# Designing a minibinder against a PqqD family protein

The target is a PqqD family protein from Streptomyces.

Target sequence: MERVEAELFTDGGNDAVVRLPGRKFPGVLMQGDSLHILRSDLAEVVEACARGDLAEARDSAGLLLVGLDALLTRYEDALQQHEIPRPN

Starting binder: QIDRKNIKPVKNVTLEDLDKFFKELKEKGVELSKSQQNQIKRHFLIHKEAGSPQELGYVKAVDGSIYEVALIDDELVLQNVKTGEIVSVKL

All structures and binding outcomes here are computed predictions, not experimental measurements.

## Step 1: H43S

Problem: Binder H43, in helix 2, rests against target I37 and hydrogen-bonds to D41. What does H43S do?

Solution: Predicted affinity is far lower, and the binder cannot be placed reliably. Serine is probably too short for these contacts. Changes that underperform are dropped, so the starting binder remains the working design.

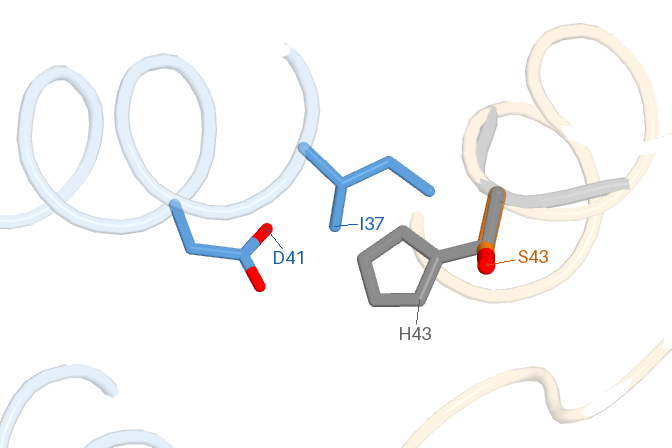
H43S overlaid on the earlier pose, with the old side chain gray, the new one orange, and target I37 and D41 blue. Here and below, any dashes link polar atoms that lie close in one sampled model; the description keeps to bonds found in a majority of the models.

## Step 2: R42A

Problem: In helix 2, binder R42 hydrogen-bonds to target S40 and forms salt bridges with D41 and E44. How does R42A fare?

Solution: It underperforms in silico. Alanine makes no lasting contact, suggesting that this acidic patch favors a long, positive side chain.

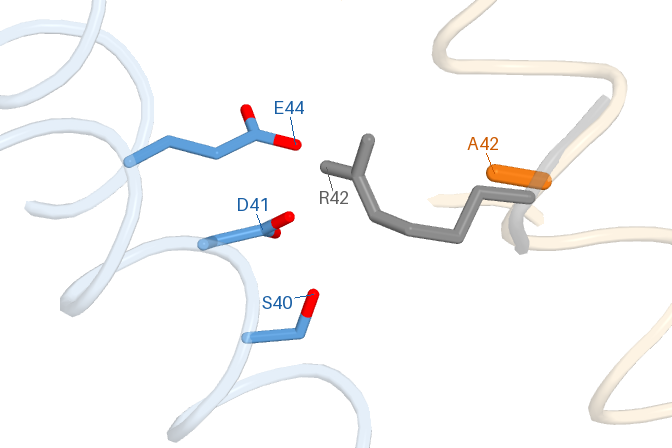
R42A with target S40, D41 and E44.

## Step 3: R4D

Problem: Binder loop residue R4 touches target G13 and the similarly charged R74. What follows the charge reversal R4D?

Solution: The modelled interface deteriorates. Aspartate finds no steady partner, so arginine's packing may outweigh any repulsion.

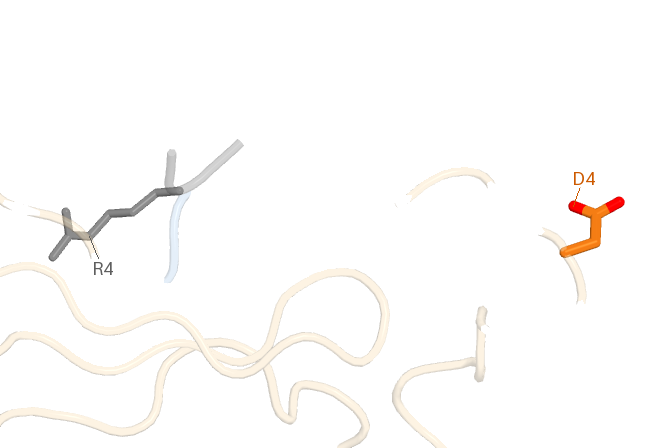
R4D, with the old binder overlaid on the new pose.

## Step 4: H43K and E55S

Problem: Binder H43 meets target I37 and D41, while the binder's loop residue E55 touches target G13 and hydrogen-bonds to N14. What do H43K and E55S do together?

Solution: They are predicted to diminish binding. Lysine keeps the I37 contact and pairs with D41, but serine only grazes N14. The lost loop bonds may be responsible, though neither change is isolated.

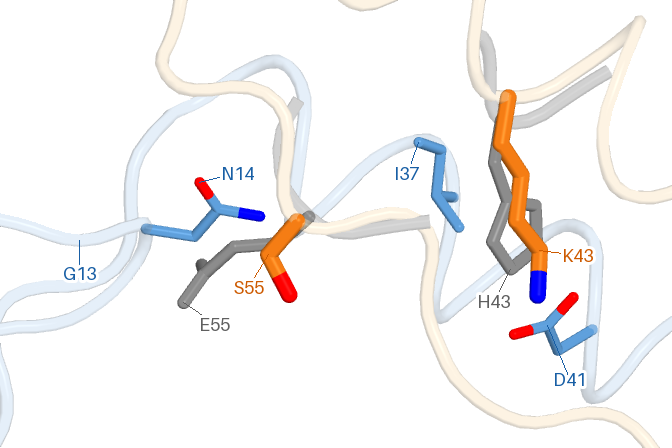
H43K and E55S with target G13, N14, I37 and D41.

## Step 5: V59I

Problem: Binder V59, in strand 1, only brushes target L63. Does V59I matter?

Solution: Predicted affinity is lower. Isoleucine touches L63 just as lightly, so the contacts do not explain the result.

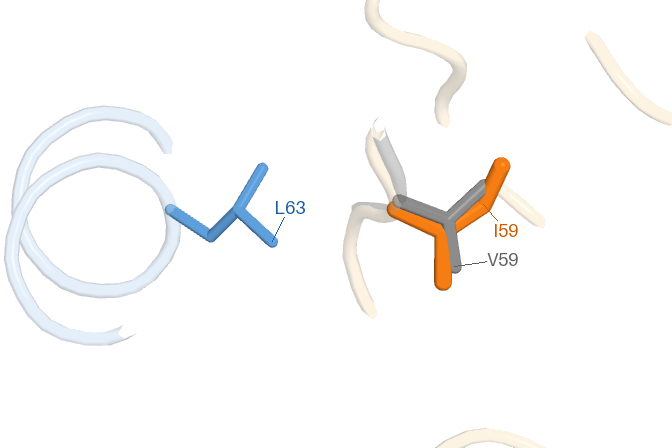
V59I with target L63.

## Step 6: V59D and I66M

Problem: Target L63 lies against binder I66, in strand 2, and is grazed by binder V59. What happens with V59D and I66M?

Solution: The modelled interface deteriorates sharply, leaving no dependable arrangement. A charge at a hydrophobic strand position could disturb the fold, but methionine may also contribute.

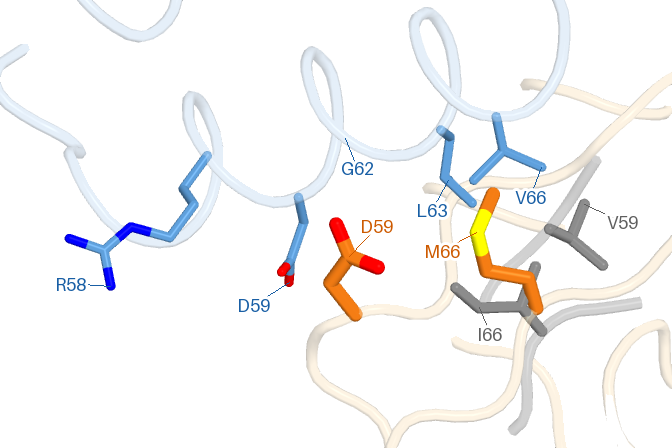
V59D and I66M overlaid on the earlier pose, with target R58, D59, G62, L63 and V66.

## Step 7: H47F and P53L

Problem: Binder H47, in helix 2, hydrogen-bonds to target N14 and D33 and touches I37. Binder loop residue P53 makes a backbone hydrogen bond to N14. How do H47F and P53L fare?

Solution: Predicted affinity is much lower. Phenylalanine lies against D33 and I37 without hydrogen bonding, and leucine disengages. Losing polar contacts at both positions is a plausible cause.

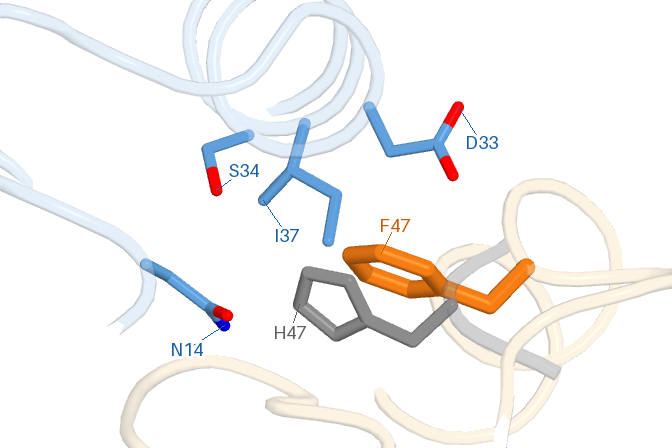
H47F with target N14, D33, S34 and I37.

## Step 8: H43E

Problem: What does H43E do where the binder's histidine meets target I37 and D41?

Solution: It is predicted to diminish binding greatly. No reliable complex emerges, perhaps because glutamate repels D41.

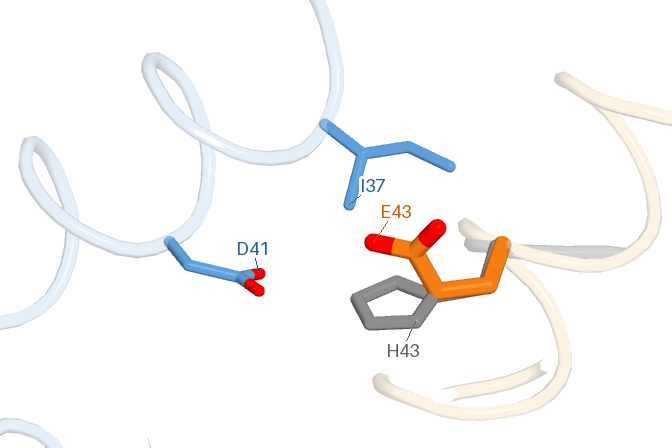
H43E overlaid on the earlier pose, with target I37 and D41.

## Step 9: H43Y

Problem: H43Y exchanges the binder's ring beside target I37 and D41 for another aromatic ring. What results?

Solution: The design underperforms badly in silico, and its placement is uncertain. Tyrosine may be too bulky to fit while bonding to D41.

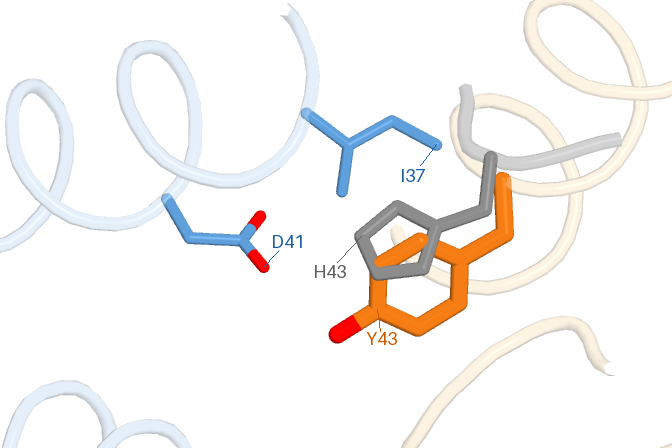
H43Y overlaid on the earlier pose, with target I37 and D41.

## Step 10: A50N and E55T

Problem: Binder A50, in helix 2, touches target D33, and binder E55 engages target G13 and N14. What do A50N and E55T bring?

Solution: Predicted affinity is lower. Asparagine still touches D33, but threonine hardly reaches N14. As in step 4, shortening residue 55 is a possible cause, untested alone.

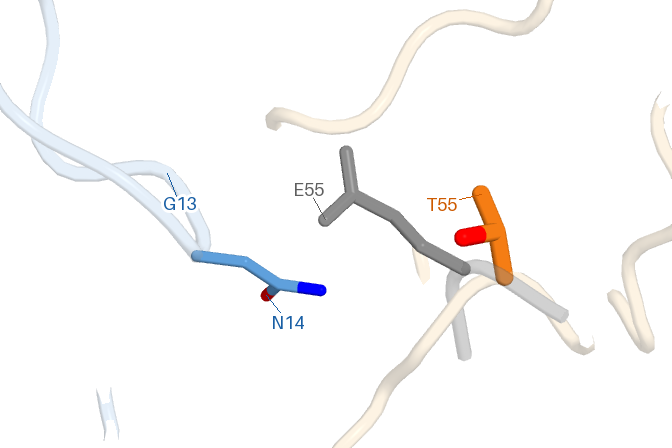
E55T with target G13 and N14.

## Step 11: S52P

Problem: Binder loop residue S52 hydrogen-bonds to target D33. How does S52P fare?

Solution: The modelled interface deteriorates. Proline loses the D33 contact, probably because it has no hydrogen-bond donor.

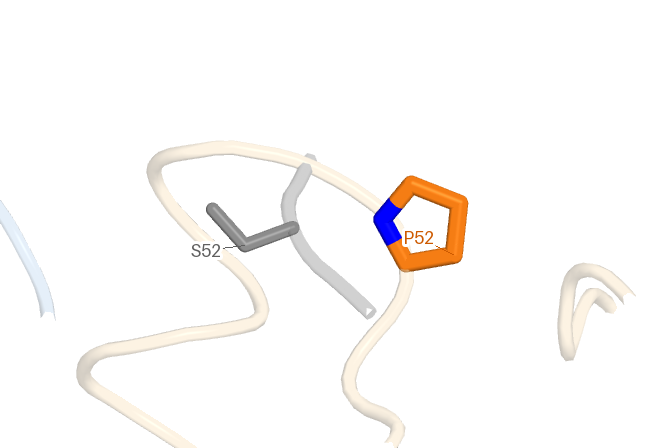
S52P, with the old binder overlaid on the new pose.

## Step 12: S35F

Problem: Binder S35, in helix 2, hydrogen-bonds to target E56. What does S35F do?

Solution: It is predicted to boost binding and joins the working design. Phenylalanine lies against target E44 and E56. Glutamate has a nonpolar stem, and covering these stems may repay the lost hydrogen bond.

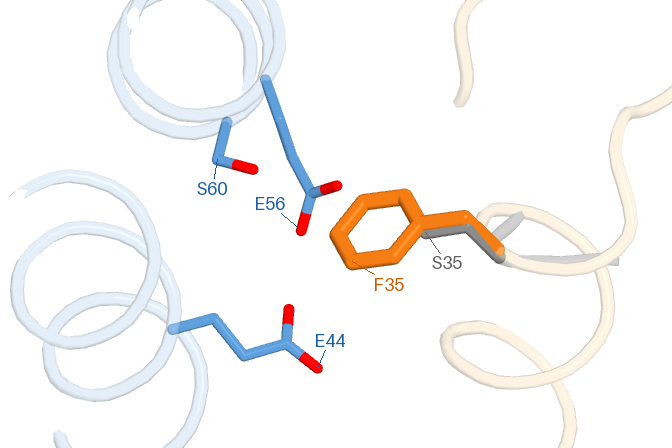
S35F with target E44, E56 and S60.

## Step 13: R42P

Problem: Binder R42 bonds to target S40, D41 and E44. What follows R42P?

Solution: Predicted affinity is far lower, with no trustworthy placement. Proline removes the positive charge, as alanine does, and probably also distorts helix 2.

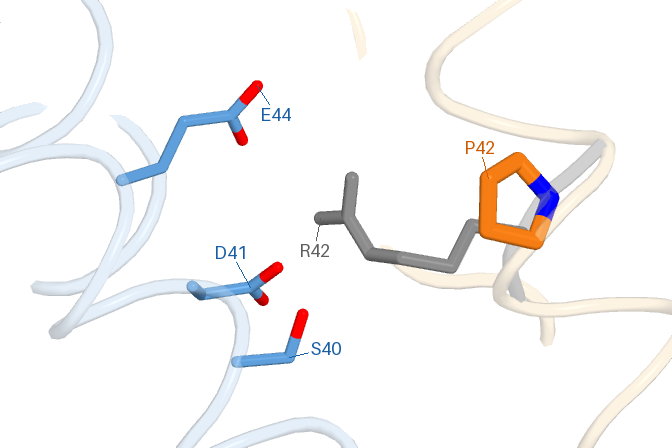
R42P overlaid on the earlier pose, with target S40, D41 and E44.

## Step 14: Q39R and V81I

Problem: Binder Q39, in helix 2, skims target D41, E44 and L63, while binder loop residue V81 has no steady partner. How do Q39R and V81I fare?

Solution: The pair outperforms the working design in silico, and both are kept. Arginine forms salt bridges with D41 and E44 and leans on E44 and L63, while isoleucine reaches target V66. Binder R42 and K60 lose some packing. Charge pairing, added hydrophobic contact or both could explain the gain.

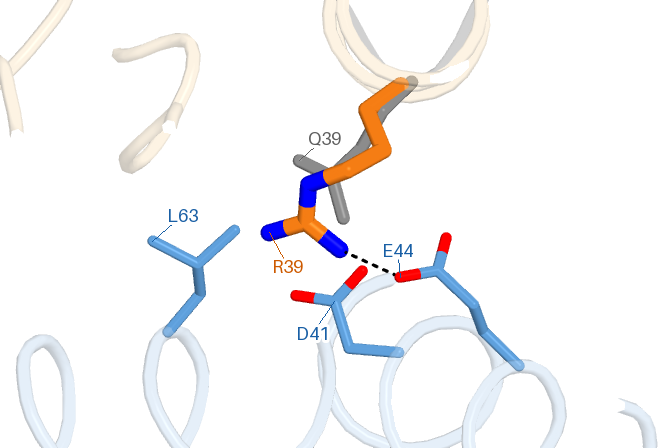
Q39R with target D41, E44 and L63.

## Step 15: H47R

Problem: Binder H47 hydrogen-bonds to target N14 and D33 and touches I37. What happens with H47R?

Solution: The modelled interface improves, and the change is kept. Arginine touches all three, forms a salt bridge with D33 and hydrogen-bonds to target S34. Its reach and charge likely suit this acidic, polar patch.

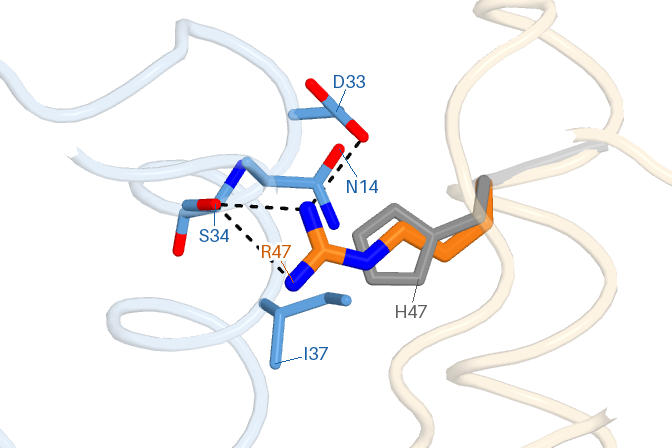
H47R with target N14, D33, S34 and I37.

## Step 16: R4P and I66R

Problem: Binder R4 now touches target G12, G13 and R74, and binder I66 meets target L63. What do R4P and I66R do?

Solution: They are predicted to diminish binding. R66 still meets L63, but proline disengages, and binder P53 loses target N14. Weaker loop contacts would fit step 3, though I66R may share the blame.

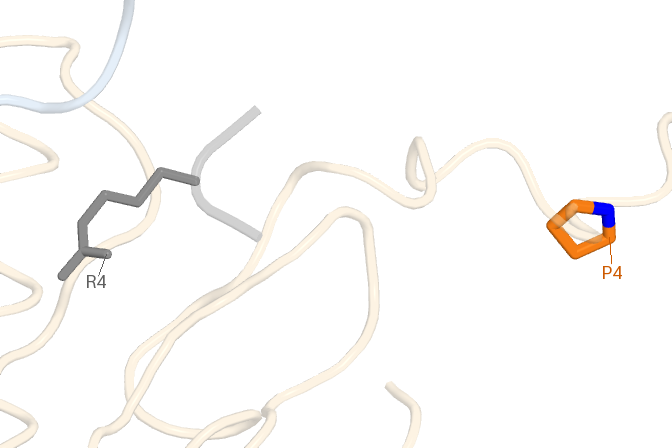
R4P, with the old binder overlaid on the new pose.

## Step 17: R47K and A50P

Problem: Binder R47 contacts target N14, D33, S34 and I37, and binder A50 also touches D33. What comes of R47K with A50P?

Solution: The modelled interface deteriorates severely. Lysine keeps those partners and the salt bridge, but proline loses D33, and binder S52 and P53 lose hydrogen bonds. Proline may distort the helix and adjoining loop, although its effect is not isolated.

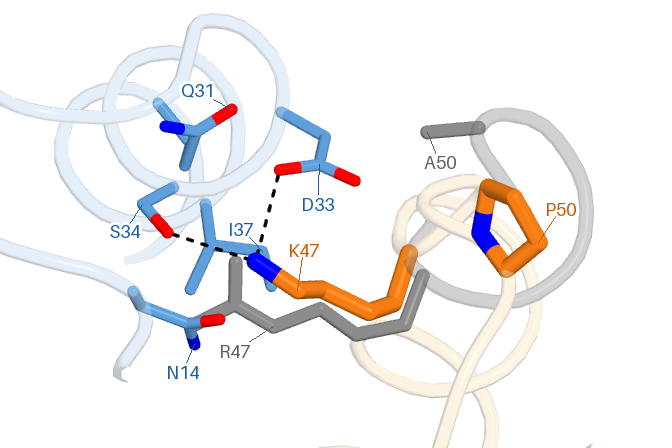
R47K and A50P with target N14, Q31, D33, S34 and I37.

## Step 18: R47Q

Problem: Binder R47 pairs with target D33 and also contacts N14, S34 and I37. How does R47Q compare?

Solution: Predicted affinity is lower. Glutamine hydrogen-bonds to N14 and touches I37 but loses D33 and S34, suggesting that charge and reach matter here.

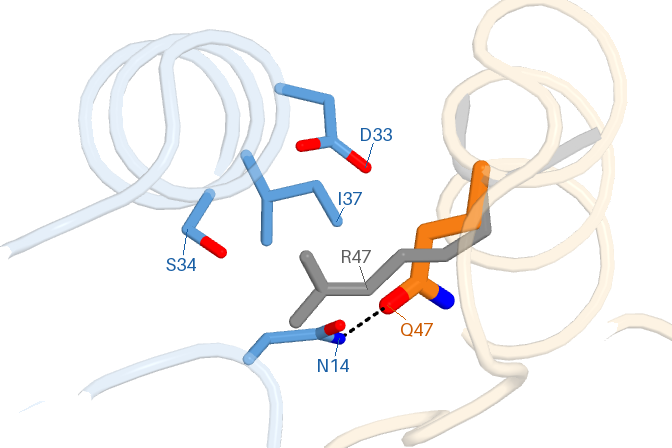
R47Q with target N14, D33, S34 and I37.

## Step 19: R47Q and K60H

Problem: Binder K60, in strand 1, touches target L63 and forms a salt bridge with D59, as binder R47 does with target D33. What do R47Q and K60H do together?

Solution: They underperform in silico. Histidine still touches D59 and L63, but both salt bridges vanish. Since R47Q also underperforms alone, the effect of K60H is unclear.

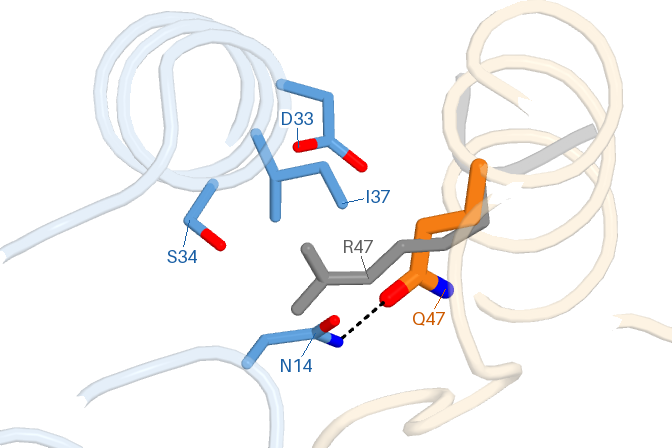
R47Q with target N14, D33, S34 and I37.

## What the target favors

The best design comes from step 15 and carries S35F, Q39R, H47R and V81I. Its predicted affinity is far higher than the starting binder's, and its interface is modelled with confidence.

Final binder: QIDRKNIKPVKNVTLEDLDKFFKELKEKGVELSKFQQNRIKRHFLIRKEAGSPQELGYVKAVDGSIYEVALIDDELVLQNIKTGEIVSVKL

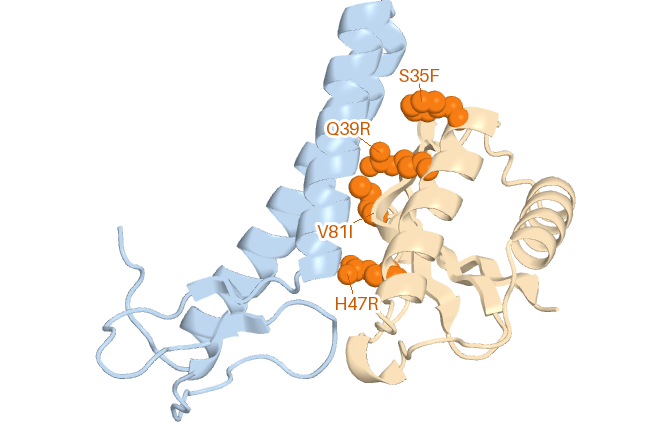
The final complex, with the target pale blue, the binder pale orange and the changed side chains as orange spheres.

The predictions favor a binder helix that offers long, positive side chains to the target's acids: R39 and R42 for target D41 and E44, and R47 for target D33. They also favor an aromatic ring at binder position 35, against target E44 and E56, and histidine at 43, against target I37 and D41.

Around this helix, the preferred design keeps binder R4, P53 and E55 on the target loop around G13 and N14, with binder S52 bonded to target D33 and binder K60 to target D59. Hydrophobic binder residues Y58, I66 and I81 cover the patch around target L63 and V66, although their individual contributions are untested.

The predictions argue against serine, glutamate or tyrosine at binder position 43, and against removing arginine at 4, 42 or 47. They also favor leaving binder V59 alone and, less certainly, keeping E55 long. Every design with a new proline, whether in helix or loop, underperforms in silico.